Engineer: The target is the nucleoid-associated protein YbaB from Mycobacteriaceae: MSEVDEVLRENLSPKALGVLQTARAVQAAGAELSDAVAAVREDACSPEGDVWACADGQGFLTALMIDDAAMSRYTVEELEDVISDALVDASGRGQAAGEAVLGKLDEKIKDLDLSSLDS

The starting design is a 69-residue minibinder: SKKKKITIKQDEKDGKPILIAIVEDEDGKKPKKSITIEFDDKKYRSRNYKVRIEKDDDNHYIYLEPIDN

Predicted starting complex, target first:
């Protein structure tokens, strides 16, 4: 327990201390959410397995890998489509995983909001 | 069998950042098995890219153009 925390506990009403503790809990939950979203990695492969893409929990693409054989296998137009489909698929999977993480935060906020509103 | 050289270049088109991967055939050392593009710069990261590929006798040019943000 820090010296600052001791001073605050000694100088705040129980209601004011409860509000402060709730705010700190929300802040900590937000930090955990941010870390969890940043750690999400979802990937997708093309039907032939020759293109692979990866995205994070916000759906931002982080990597694209193209097998050398794909450069010869497809026409230019086909390769454009294969790569684009893999990127879209990976982004969609990343966003879905990130949305699941957001659902957990929403549950935590509802619990904390009930505590704060009891007065 | 040809060896491929990969050059990754960040540029702008119509005021929007784009990523260009240039895949060049080279004689010599062991050929690469795959091309890997990592999107490390937050400026160029996107959830959606328009993919355009151009080819000449020697090279593939892969343009990844962010679609809106």
């Amino acid at each position: 327990m820090s010296e600052v925390d001791e001073v605050l506990r000694e100088n705040l009403s129980p209601k004011a201390l409860g509000v402060l503790q709730t705010a700190r809990a929300v802040q900590a939950a937000g930090a955990e959410l941010s870390d969890a979203v940043a750690a999400v990695r979802e990937d997708a492969c093309s039907p032939e397995g020759d293109v692979w893409a990866c995205a994070d929990g916000q759906g931002f693409l982080t990597a694209l890998m193209i097998d050398d054989a794909a450069m010869s296998r497809y026409t230019v137009e086909e390769l454009e489509d294969v790569i684009s489909d893999a990127l879209v698929d990976a982004s969609g999977r990343g966003q879905a995983a990130g949305e699941a993480v957001l659902g957990k935060l929403d549950e935590k906020i509802k619990d904390l909001d009930l505590s704060s509103l009891d007065s | 069998s040809k060896k491929k050289k990969i050059t990754i270049k960040q540029d702008e088109k119509d005021g929007k950042p784009i990523l260009i991967a240039i895949v060049e055939d080279e004689d010599g050392k062991k050929p690469k098995k795959s091309i890997t593009i990592e999107f490390d710069d937050k400026k160029y990261r996107s959830r959606n890219y328009k993919v355009r590929i151009e080819k000449d006798d020697d090279n593939h040019y892969i343009y990844l153009e962010p679609i809106d943000n």

How does it sit?

Analyst: Every complex here is a computed model, and every binding outcome a prediction rather than a measurement. The binder's third strand pairs with a target strand, I35 and I37 making backbone hydrogen bonds to target I66 and L64. The following binder loop meets target residues Q58 to T62, and the fourth strand lies against the target helix running through V76 and L87.

Engineer: Take K4Y+I37V. Binder K4 forms a salt bridge with target D68, and I37 leans on L64.

Analyst: That design is predicted to bind worse. Y4 reaches target D68 and M71, but V37 keeps only its backbone bond to L64. Valine may be too short, though either mutation could be responsible.

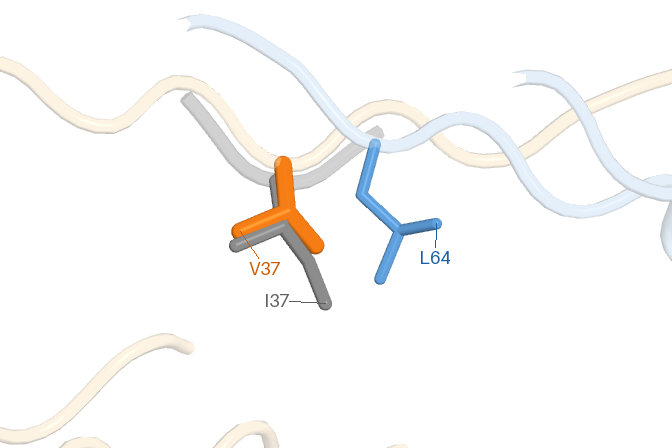
I37V beside target L64, with the old side chain gray, the new one orange and the target's residues blue. Dashes in these pictures mark polar contacts in a single prediction; the description keeps to bonds found in a majority of the models.

Engineer: What about Y49F? Binder Y49 rests against target L61 and L87.

Analyst: Predicted binding is essentially unchanged, so the start remains the running best. F49 touches both leucines, suggesting the hydroxyl is dispensable.

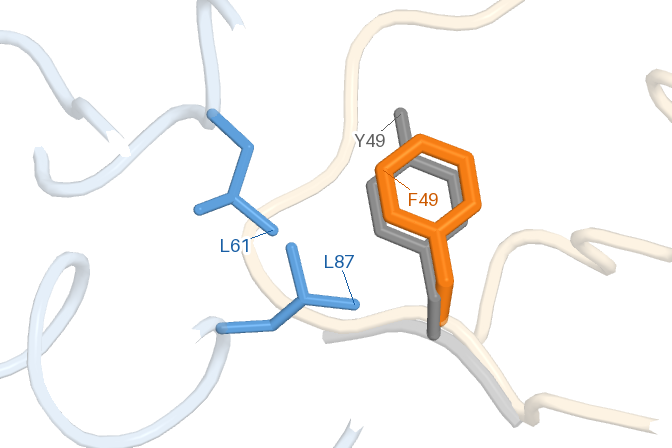
Y49F with target L61 and L87.

Engineer: And I53N? Binder I53 touches target V76, L79 and E80, and its backbone bonds to E80.

Analyst: The predicted effect is strongly negative, with no reliable pose. A polar amide probably suits this largely greasy patch poorly.

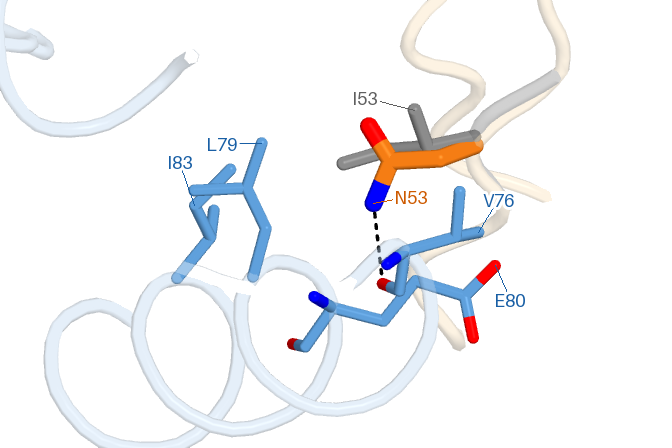
I53N with target V76, L79, E80 and I83.

Engineer: Consider S34N+I53V. Binder S34 touches target M65, and I53 sits on that same patch.

Analyst: The predicted effect is neutral, and neither is kept. Both new residues preserve the old contacts, so a smaller hydrophobic side chain seems acceptable at 53.

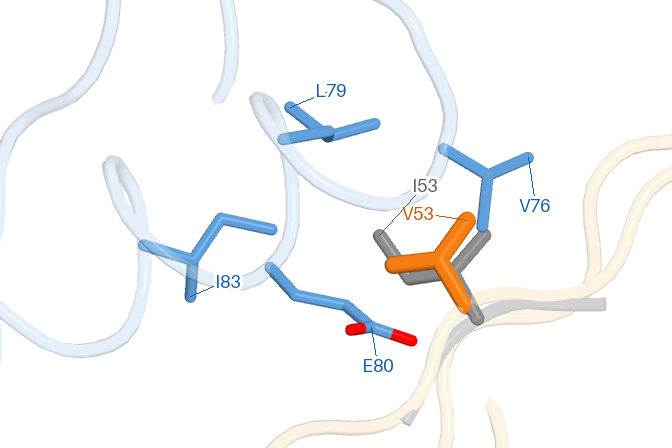
I53V with target V76, L79, E80 and I83.

Engineer: What of K30E+P31G+S34N? Binder loop residues K30 and P31 make no lasting target contact, while S34 meets M65.

Analyst: This is predicted to bind better and becomes the running best. N34 still meets M65, and E30 and G31 stay clear of the target. Binder I35 gains side-chain contact with target I66, and F39 with A63 and L64. The previous design gained those too, so the contacts don't explain the improvement.

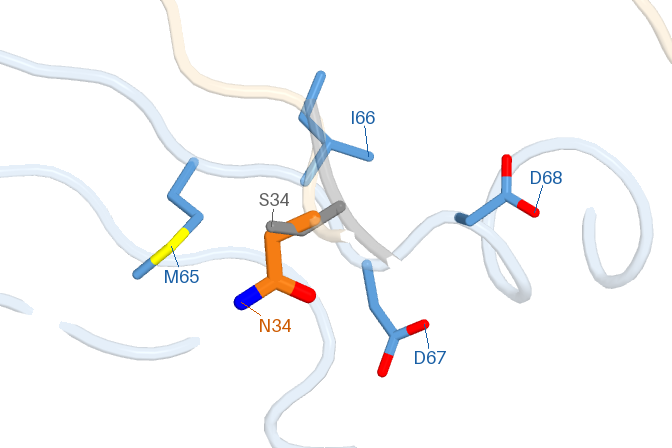
S34N with target M65, I66, D67 and D68.

Engineer: Next, F39W+S46M. Binder F39 covers target L61 through L64 and bonds to T62's backbone; S46 bonds to L61's.

Analyst: Here the predicted effect is negative. M46 keeps its bond, while W39 gains one to L61 but loses the T62 bond and the L64 contact. Binder R47 also loses a bond to target S91. Either larger side chain might unsettle the loop.

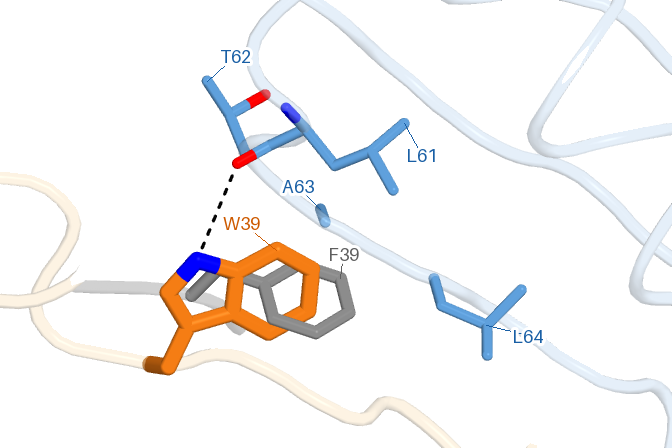
F39W with target L61, T62, A63 and L64.

Engineer: How about K4Y alone? In the running best, binder K4 has no persistent target contact.

Analyst: It is predicted to bind better, making it the new running best. Y4 lies against target D68 and M71, its ring probably covering surface that the flexible lysine left open. That points to I37V as the earlier liability, though the background differs.

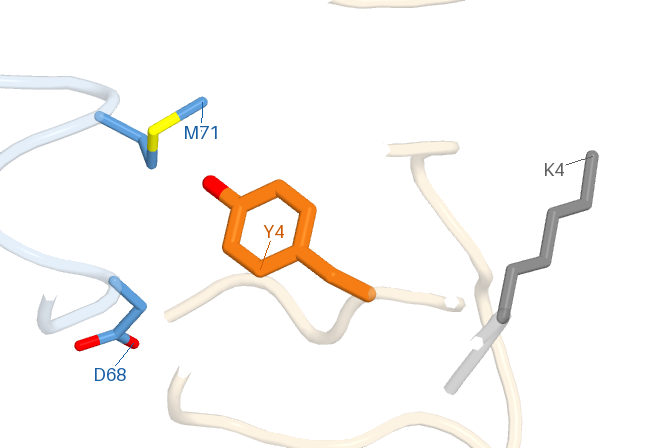
K4Y with target D68 and M71, the old binder laid onto the new pose.

Engineer: And Y49L, replacing the binder ring against target L61 and L87?

Analyst: That is predicted to bind far worse. L49 reaches only L61, the pose shifts, and binder S46 and R47 lose backbone bonds. Leucine seems unable to span both target leucines.

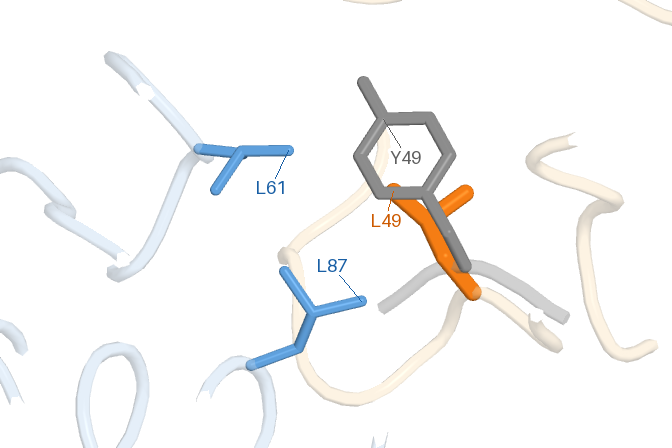
Y49L with target L61 and L87.

Engineer: Take I37Q+S46A+Y49R. Binder I37 contacts target L64, S46 bonds to L61, and Y49 touches L61 and L87.

Analyst: The predicted effect is heavily negative, and the binder's placement is uncertain. Putting polar or charged groups against leucines is a plausible cause, but the three mutations can't be separated.

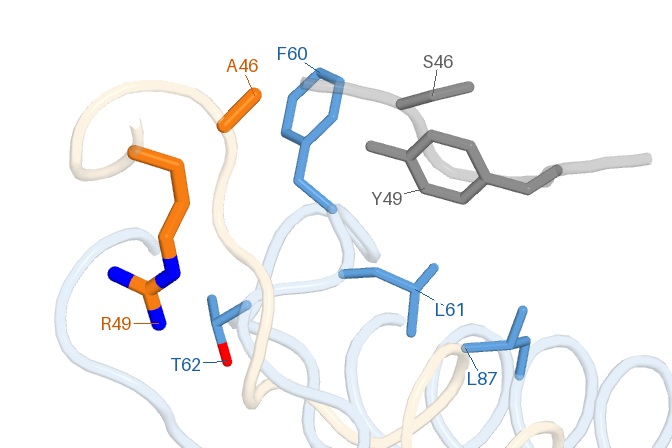
S46A+Y49R with target F60, L61, T62 and L87, the variant laid onto the earlier design's pose.

Engineer: What about I35K+R47L? Binder I35 touches target I66 and M71. R47 lies along G59 and F60 and hydrogen-bonds to Q58 and S91.

Analyst: The pair is predicted to bind much worse. K35 loses steady contact, including its strand bond, and L47 stays by G59 and F60 without either hydrogen bond. Both the charge at a hydrophobic site and the lost bonds may contribute.

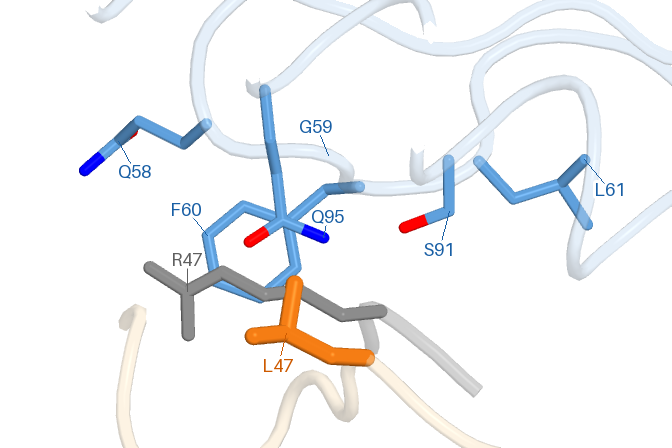
R47L with target Q58, G59, F60, L61, S91 and Q95.

Engineer: And F39I, at the binder ring covering target L61 through L64?

Analyst: A large negative effect is predicted. I39 holds L61 and T62 but misses A63 and L64, and binder S46 and R47 lose backbone bonds. The ring's breadth probably helps seat the whole loop.

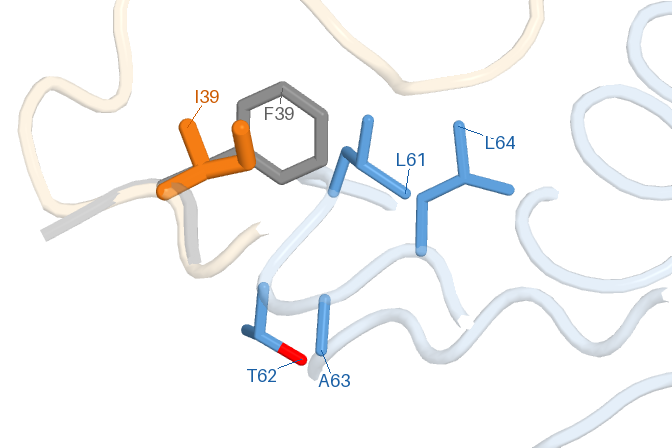
F39I with target L61, T62, A63 and L64.

Engineer: Then F39W alone, over the same four target residues?

Analyst: It is predicted to bind about equally well, so F39 stays. W39 retains all those contacts and adds a bond to L61's backbone. Either ring appears to fit, which casts suspicion on S46M in the earlier pair, although that design lacked Y4.

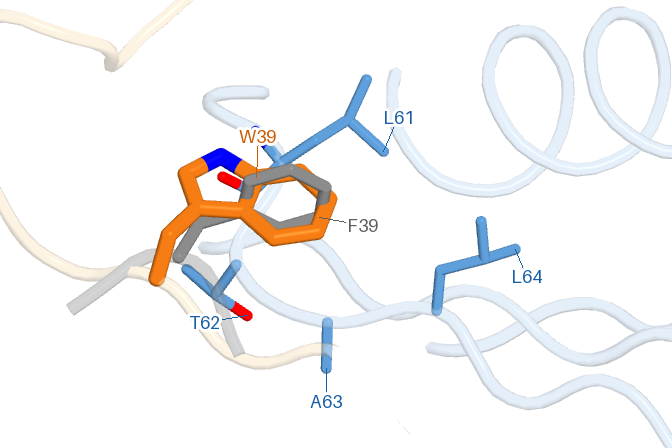
F39W with target L61, T62, A63 and L64.

Engineer: Consider K2F+V51W. Binder K2 only grazes target D68, while V51 nestles against E80, I83 and S84.

Analyst: This is predicted to bind far worse, and no trustworthy pose emerges. Tryptophan may be too bulky against the helix, though K2F could share the blame.

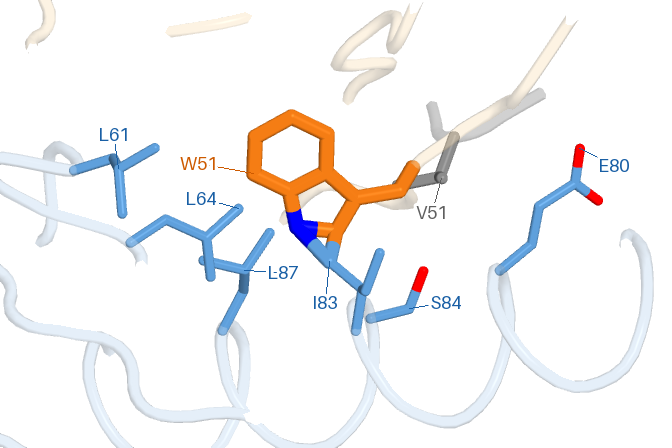
V51W with target L61, L64, E80, I83, S84 and L87.

Engineer: What of Y4V+I53V? Binder Y4 covers target D68 and M71; I53 meets V76, L79 and E80.

Analyst: The predicted effect is sharply negative. V53 keeps its contacts, whereas V4 just brushes D68 and misses M71. Losing the ring is the likelier cause, since I53V appeared tolerated before.

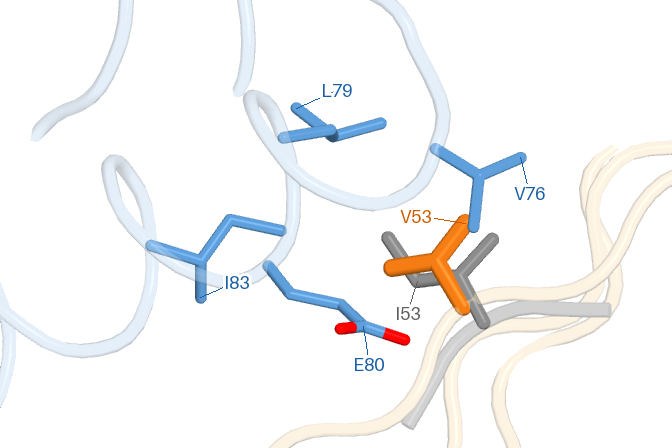
I53V with target V76, L79, E80 and I83.

Engineer: Next, K33M+Y49W. Binder K33 touches target D68 and bonds to its backbone here, and Y49 spans L61 and L87.

Analyst: That design is predicted to bind much worse. M33 disengages, W49 touches only L87, and binder I35 and I37 lose their strand bonds. Either mutation might be disrupting the pairing.

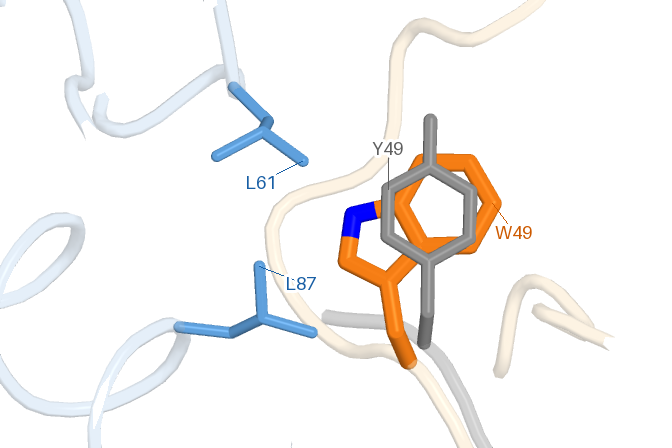
Y49W with target L61 and L87.

Engineer: And S46T? Binder S46 makes a backbone bond to target L61.

Analyst: The predicted effect is strongly negative. T46 loses that bond and merely skims F60, while binder R47 loses its bond to S91. Threonine's branch may distort a loop with little room to spare.

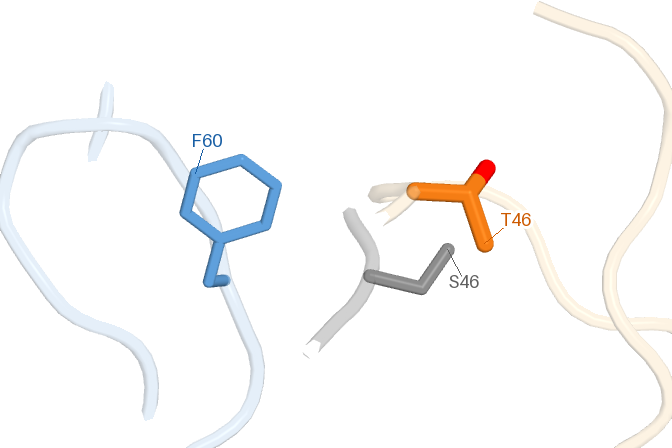
S46T with target F60.

Engineer: How about V23I+I53V? Binder V23 now only grazes target M71, and I53 contacts V76, L79 and E80.

Analyst: This one is predicted to bind better and takes over as the running best. I23 settles against M71, V53 keeps its contacts, and binder I62 reaches target I83. Isoleucine's extra carbon plausibly closes a gap at M71, but V23I never appears alone.

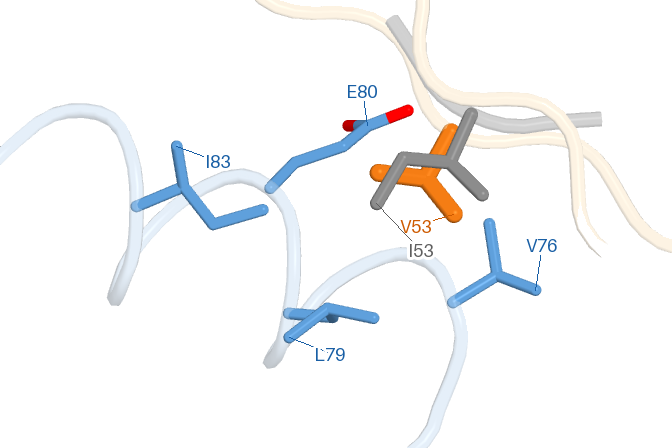
I53V with target V76, L79, E80 and I83.

Engineer: Take I35F+Y49D. Binder I35 touches target I66 and M71, and Y49 lies on L61 and L87.

Analyst: It is predicted to bind far worse. F35 holds I66 but loses M71, and D49 makes no stable contact. A short, charged side chain is probably a poor partner for leucines, though I35F may also cost something.

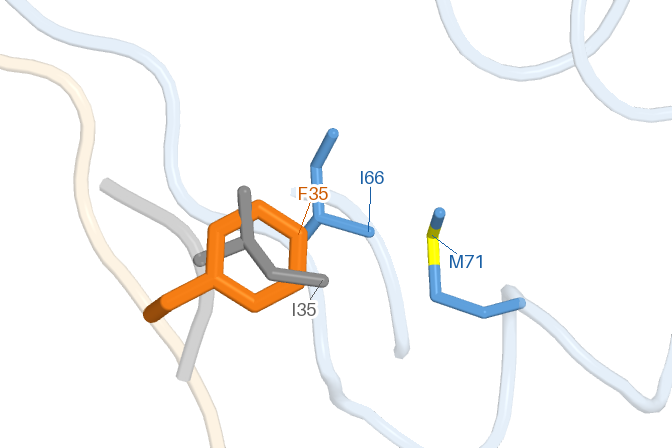
I35F with target I66 and M71.

Engineer: Which design is best overall?

Analyst: The one carrying K4Y+V23I+K30E+P31G+S34N+I53V, which is predicted to bind far better than the start, with a confidently modeled interface: SKKYKITIKQDEKDGKPILIAIIEDEDGKEGKKNITIEFDDKKYRSRNYKVRVEKDDDNHYIYLEPIDN

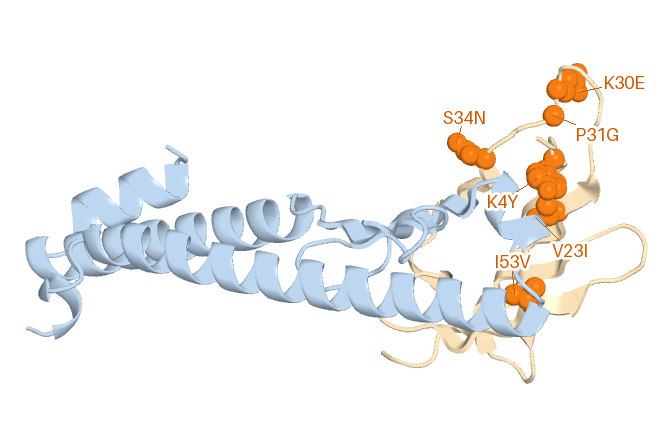
The whole final complex, target pale blue and binder pale orange, with side chains that differ from the start as orange spheres.

Engineer: So what does this target want from a binder?

Analyst: The predictions favor backbone pairing with target T62, L64 and I66, backed by hydrophobic side chains: isoleucine at binder 35 and 37, and phenylalanine or tryptophan at 39. Target M71 is best covered by tyrosine at binder 4, probably helped by isoleucine at 23. Target L61 and L87 suit tyrosine or phenylalanine at binder 49, while the helix takes valine at 51 and valine or isoleucine at 53. In the binder loop, they favor keeping S46 and R47 with their hydrogen bonds.

They disfavor isoleucine at binder 39, threonine at 46, leucine at 49 and asparagine at 53. With less certainty, since these came with other mutations, they also warn against charges at 35 or 49, tryptophan at 49 or 51, and valine at 4 or 37.